Researcher: The target is the RNA chaperone ProQ from Haemophilus influenzae: MQTEVQKLTNAKAIITYLAEKFPLCFVLEGEAKPLKIGLFQDLAEALQDDERVSKTQLRQALRQYTSNWRYLYGCREGAVRVDLQGNPAGVLDAEHVAHAAQQLAEAKARFAEKRAAAKKAQQKKHPRKPANKNLKKESKLSLSAVDFSQISVGSVVKVKAGDNAKKATVVEVLKDSARVELENGLIMNVAADRLFA

The starting design is a 64-residue minibinder: SFIEEEIEYFSFLFFVAREKGDKKGAEKVFKEFIKYAQKNGPYASAEELESLINFYDYMKELLN

This is the structural model for those sequences.
């Protein structure tokens, strides 16, 4: 049986690995502390024998980590940098605080523009069909098309999400769709041809 | 996909509210996400539907 250390191929996987190795330095959730100036060198030295990552990958991962909205949010006045062991490594200067705030504001503005453009594009469309698949809709889950004319409020149906079927209860019947409540409590509208028995 | 980017946006807002101890703010983000998911569910691919559902579960668990 081959036991292989999988090379980490994207920045997100590497950041996850760094948070496992140095949990007092890197975080995936919660407050992100600013990093020590020169941390890349410390990291490269600590991981020099680690076959899962290269120096190039570490640089890319650090750039992505320090550009994340959560990281920039933590770069506020009085914030203290952290080294690989979680020890204080200097206080952010005012210039860095201002720069991080500007970067965060710019990232929010760019996303707001994308969000507005996407909203405009969707306002003019009917719900799209859920799959590009030719007429084949069966799965190992024994999904059968529902007779939409026979469903009513309270009917139990299934909704395909990913490779799974999610059980749902009809809350409202609409002309070519139904509003359904999933078992987890999420209510969403689903086109009639995405409902299964 | 843009739905995945919207999920990241809601994730950030949710994080900020919880970081501040703003329970009402976190609940408001959750409610706004539900409205987003309801409106955009008919346009989502099967993978995007799964992502919407998983993120709903994530926030619901953390608010309990």
């Amino acid at each position: 049986m081959q036991t292989e250390v999988q090379k980490l191929t994207n920045a997100k996987a590497i950041i996850t690995y760094l948070a496992e190795k140095f949990p007092l330095c890197f975080v995936l959730e919660g407050e992100a502390k600013p990093l020590k100036i020169g941390l890349f060198q410390d990291l490269a030295e600590a991981l020099q024998d680690d076959e899962r990552v290269s120096k190039t990958q570490l640089r890319q991962a650090l750039r992505q980590y320090t550009s994340n909205w959560r990281y920039l949010y933590g770069c506020r006045e009085g914030a203290v940098r952290v080294d690989l062991q979680g020890n204080p490594a200097g206080v952010l200067d005012a210039e860095h605080v201002a720069h991080a705030a500007q970067q965060l504001a710019e990232a929010k503005a760019r996303f707001a523009e994308k969000r507005a453009a996407a909203k405009k594009a969707q306002q003019k469309k009917h719900p799209r069909k859920p799959a590009n698949k030719n007429l084949k809709k069966e799965s190992k889950l024994s999904l059968s098309a529902v007779d939409f004319s026979q469903i009513s409020v309270g009917s139990v149906v299934k909704v395909k999400a990913g490779d799974n079927a999610k059980k749902a209860t009809v809350v409202e019947v609409l002309k070519d769709s139904a509003r359904v409540e999933l078992e987890n409590g999420l209510i969403m509208n689903v086109a009639a041809d995405r409902l299964f028995a | 996909s843009f739905i995945e980017e919207e999920i990241e946006y809601f994730s950030f807002l949710f994080f900020v509210a919880r970081e501040k101890g703003d329970k009402k703010g976190a609940e408001k983000v959750f409610k706004e996400f539900i409205k987003y998911a309801q409106k955009n569910g008919p346009y989502a691919s099967a993978e995007e539907l799964e992502s919407l559902i998983n993120f709903y579960d994530y926030m619901k668990e953390l608010l309990n």

Modeller: Every structure and outcome here is computed, with effects drawn from comparing predicted interfaces rather than from measurement.

Researcher: In the first round, does E5W/Y9Q/Y56N tighten or loosen the modelled complex?

Modeller: It loosens it greatly, so the starting sequence remains the working design. Beforehand, E5 in binder helix 1 forms a salt bridge with target K114, and binder Y9 lies against target W69, F111 and R115. In helix 3, binder Y56 covers target N184, G185 and L186, hydrogen-bonding to the N184 backbone. Removing a charge and two aromatic rings plausibly undermines both patches, but the variant cannot be placed reliably, and no single replacement can be blamed.

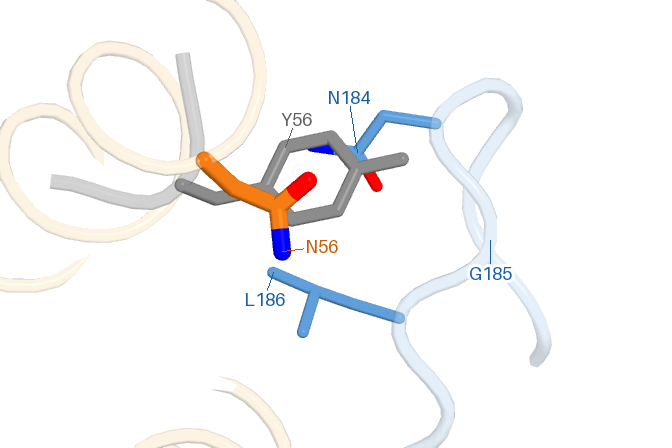
Binder Y56N beside target N184, G185 and L186, with the old side chain gray, the new one orange and target residues blue. Each close-up shows one of several predicted models, with close polar atoms joined by dashes; the discussion ignores those that don't recur across predictions.

Researcher: Any binding penalty from F15L?

Modeller: None is predicted, and no bonus either, so F15 stays. This helix 1 ring rests on target G30, E31 and Y73. Leucine touches target E31, W69 and Y73, and its backbone hydrogen-bonds to Y73. A smaller hydrophobic side chain apparently serves here too.

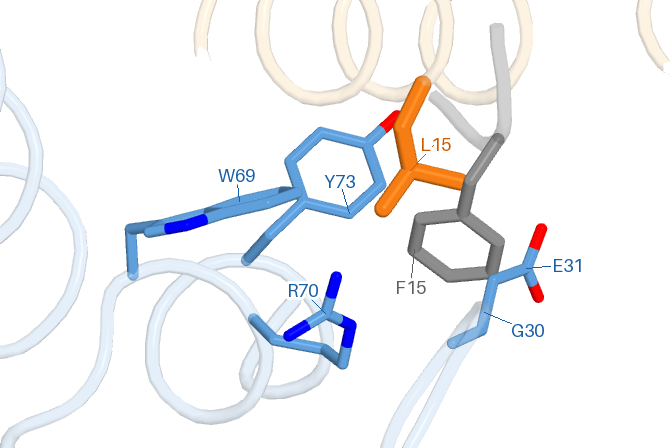
Binder F15L with target G30, E31, W69, R70 and Y73.

Researcher: If we make Y58F, do we lose affinity?

Modeller: No, predicted affinity is about the same, and the replacement is not adopted. The tyrosine in binder helix 3 meets target E29, while phenylalanine meets both E29 and G30. That suggests the hydroxyl is dispensable.

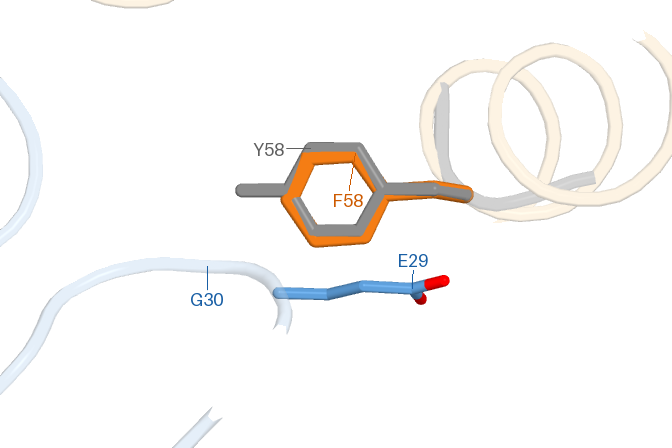
Binder Y58F near target E29 and G30, with the old binder laid onto the new pose.

Researcher: Does E19H leave the target bound more firmly than the working design does?

Modeller: Yes, more firmly in the prediction, and E19H is carried forward. The glutamate in binder helix 1 sits close to target E31, putting two negative charges together. Histidine instead lies against target Y73 and hydrogen-bonds to it. The gain probably reflects relief of that repulsion, the new contact, or both.

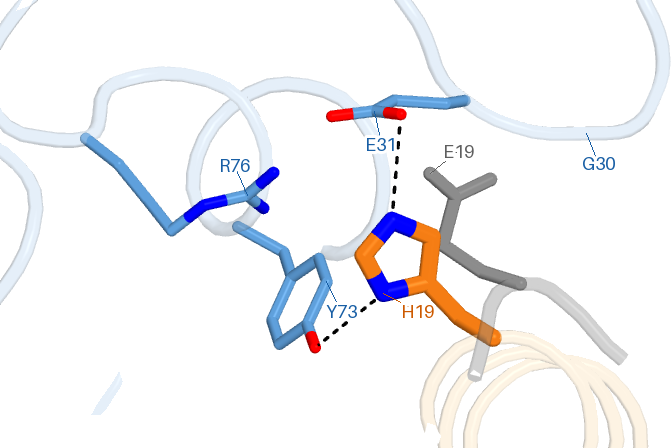
Binder E19H with target G30, E31, Y73 and R76.

Researcher: True or false: the A37W/P42R/L52F variant would outperform the working design in binding the target.

Modeller: False, the two are predicted to tie, so none of these is kept. In binder helix 2, A37 only grazes target M188, whereas tryptophan rests against it. Arginine at 42 keeps proline's contact with target N189, adds S177 and A191, and pairs its backbone with that of A191. In helix 3, binder position 52 trades a glancing contact with target M188 for packing against L186. The pose shifts, however, and helix 1 loses contacts with target W69, Y73 and F111, which may offset the gains.

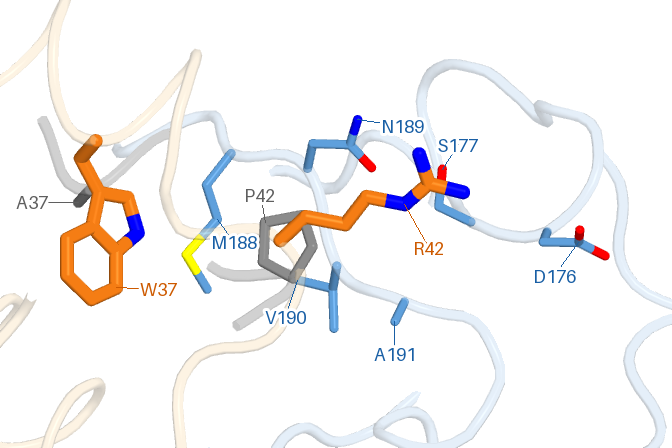
Binder P42R and A37W with target D176, S177 and M188 through A191.

Researcher: Does Y56W tighten or loosen the modelled complex?

Modeller: It loosens it, and Y56 stays. Both rings cover target N184, G185 and L186, so the local contacts don't explain the drop. Elsewhere, binder E6 and Y9 lose target F111 and W69 respectively, and the backbone of binder A44 loses its hydrogen bond to target R194. Perhaps the larger ring disturbs how the binder sits.

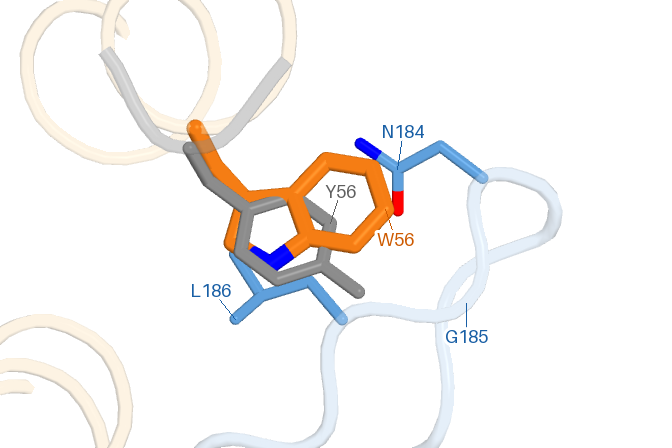
Binder Y56W with target N184, G185 and L186.

Researcher: Any binding penalty from F15Y?

Modeller: Probably, though the prediction leaves some doubt, and F15 is retained. In the working design, phenylalanine contacts target G30, E31, R70 and Y73. Tyrosine keeps all but E31, while binder helix 3 loses some packing against target N184 and G185. The added hydroxyl shows no hydrogen bond to the target that might compensate.

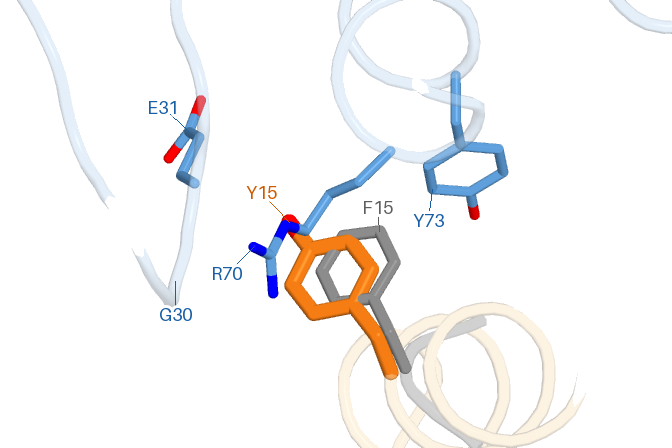
Binder F15Y with target G30, E31, R70 and Y73.

Researcher: If we make F15E, do we lose affinity?

Modeller: Yes, predicted affinity falls, so the working design stands. Of the patch that phenylalanine covers, glutamate merely brushes target Y73. The salt bridge from binder E5 to target K114 also goes. Since leucine is tolerated, the likely trouble is lost hydrophobic surface, together with a negative charge brought toward target E31.

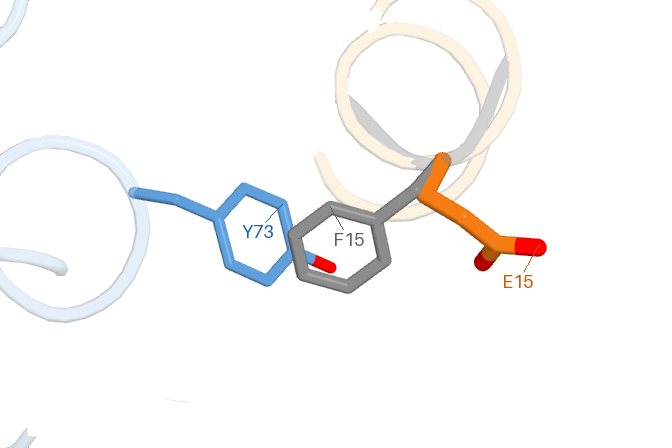
Binder F15E near target Y73, with the old binder laid onto the new pose.

Researcher: Is the target held more firmly with F15Y/I34A/Q38R?

Modeller: No, about as firmly in the model, and the set is left behind. Tyrosine at 15 touches target G30, E31 and Y73 but not R70. In binder helix 2, shortening I34 to alanine nearly removes its contact with target L186. Binder Q38 touches target M188 and makes a backbone hydrogen bond to N189, whereas arginine lies against I187. New hydrogen bonds from binder Y43 to the target backbone at R128 and K129 may balance the losses, but the individual effects can't be separated.

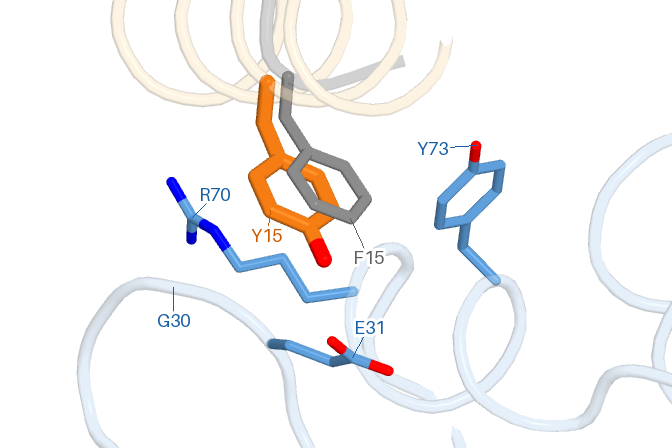
The F15Y replacement from this set, with target G30, E31, R70 and Y73.

Researcher: True or false: P42K would bind the target better than the working design.

Modeller: True, it is predicted to, and P42K joins E19H. Both residues lie against N189 in a target strand, but lysine adds a hydrogen bond between its backbone and that of N189. Proline has no amide hydrogen to donate, so the benefit may come more from the backbone than from the positive charge. Binder A37 also settles against target M188.

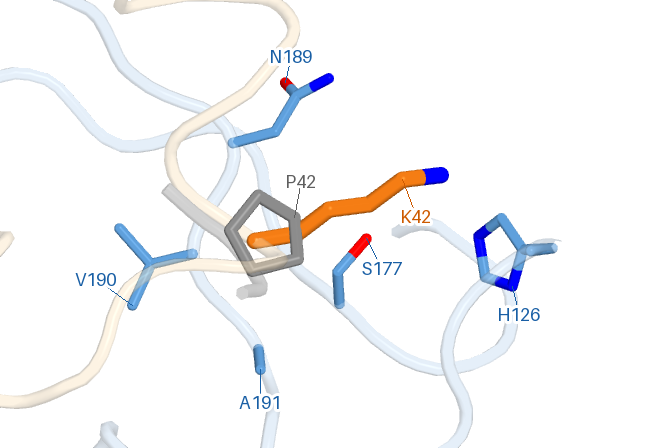
Binder P42K with target H126, S177, N189, V190 and A191.

Researcher: In the next round, does E4M/A26M/E47D tighten or loosen the modelled complex?

Modeller: It tightens it, and all three enter the working design. Their own contacts don't explain why. Binder positions 4 in helix 1 and 26 in helix 2 have no consistent contact with the target before or after, and either acid at 47 in helix 3 just skims target G162. Binder F2 gains packing against target F111, K114 and R115, while binder E5 loses its salt bridge. An indirect effect on the helices is possible, but no one replacement can take the credit.

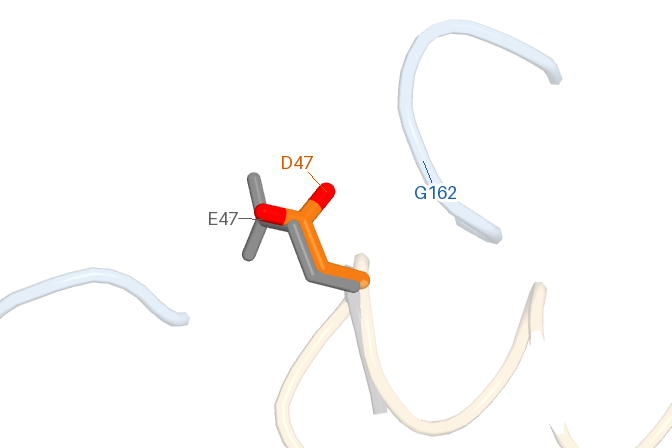
Binder E47D near target G162.

Researcher: Any binding penalty from F15Y/G41A/K42P?

Modeller: Yes, a predicted penalty, so the set is dropped. Tyrosine at 15 loses target E31. In binder helix 2, G41 lightly touches target M188 and N189, while alanine's methyl group rests on M188. Proline at 42 still touches target N189, but its backbone bond is with target A131 instead. Binder Q38 also loses its backbone bonds to target N189. Losing this strand pairing is a plausible cause, though this round doesn't isolate it.

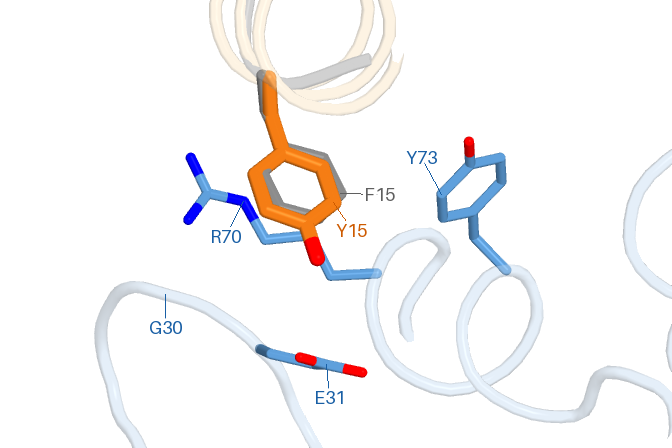
The F15Y part of this combination, with target G30, E31, R70 and Y73.

Researcher: If we make K42P alone, do we lose affinity?

Modeller: Yes, predicted affinity falls sharply, and K42 stays. Proline preserves the packing against target N189 but loses the backbone hydrogen bond. Binder A37 and L52 also come away from target M188, and binder L49 from target R194. This mirrors the gain from P42K and supports the inference that backbone pairing at N189 helps seat the surrounding residues.

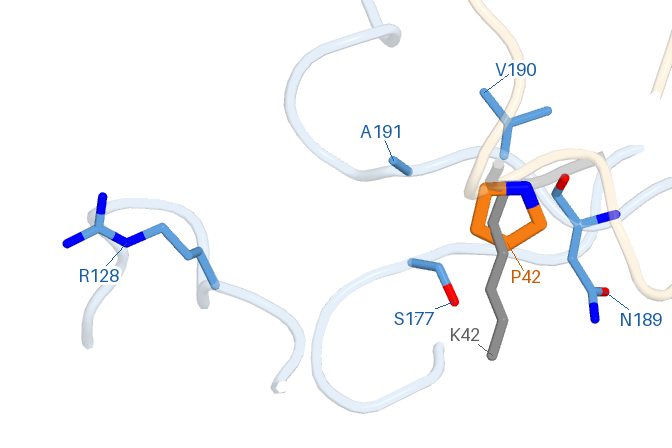
Binder K42P with target R128, S177, N189, V190 and A191.

Researcher: On the present working design, does F15Y alone hold the target more firmly?

Modeller: No, about as firmly by prediction, so F15 remains. This time tyrosine keeps the whole patch of target G30, E31, R70 and Y73. Binder H19 loses its hydrogen bond to target Y73, while binder Q38 and Y43 gain bonds to target R179 and Q122. Tested alone, then, the hydroxyl looks neutral in this background and probably harmful in the earlier one.

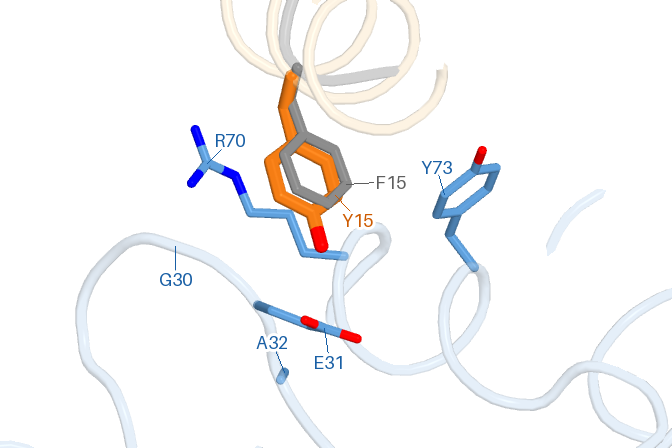
Binder F15Y with target G30, E31, A32, R70 and Y73.

Researcher: Which design is best overall?

Modeller: The one carrying E4M/E19H/A26M/P42K/E47D, which has a confidently modelled interface and is predicted to bind far better than the start: SFIMEEIEYFSFLFFVARHKGDKKGMEKVFKEFIKYAQKNGKYASADELESLINFYDYMKELLN

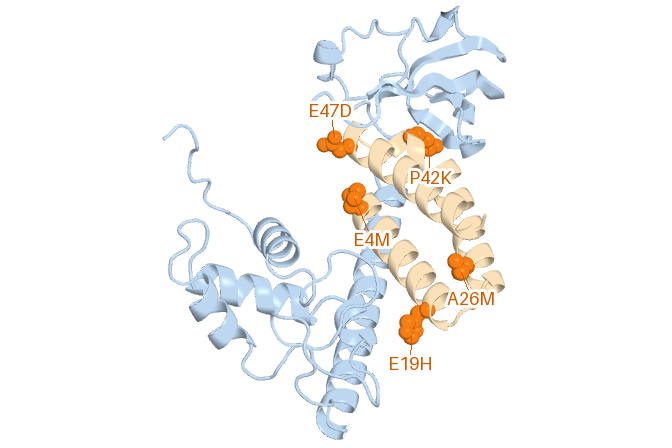
The whole final complex, with the target pale blue, the binder pale orange and side chains that differ from the start as orange spheres.

Researcher: What does this target want from a binder?

Modeller: The predictions favor covering two regions. On the first, binder helix 1 sets aromatic F2 and Y9 against target F111 and R115, with binder E6 forming a salt bridge to R115. Binder F12, F15, V16 and H19 gather around target Y73. Position 15 suits a hydrophobic side chain, phenylalanine or leucine, and tyrosine offers no advantage. Position 19 does better with histidine than with an acid.

On the second, binder Q38 and K42 pair their backbones with target N189, while nonpolar A37, L49, L52 and I53 surround target M188. Binder Y56, D57 and K60 hydrogen-bond to target N184. Many of these roles rest on modelled contacts alone, without a single replacement to test them.

The predictions argue against glutamate at binder positions 15 and 19 near target E31, proline at binder position 42, tryptophan at 56, and the combination E5W/Y9Q/Y56N. They also favor judging the whole interface, since extra contacts in one region can come with losses in the other.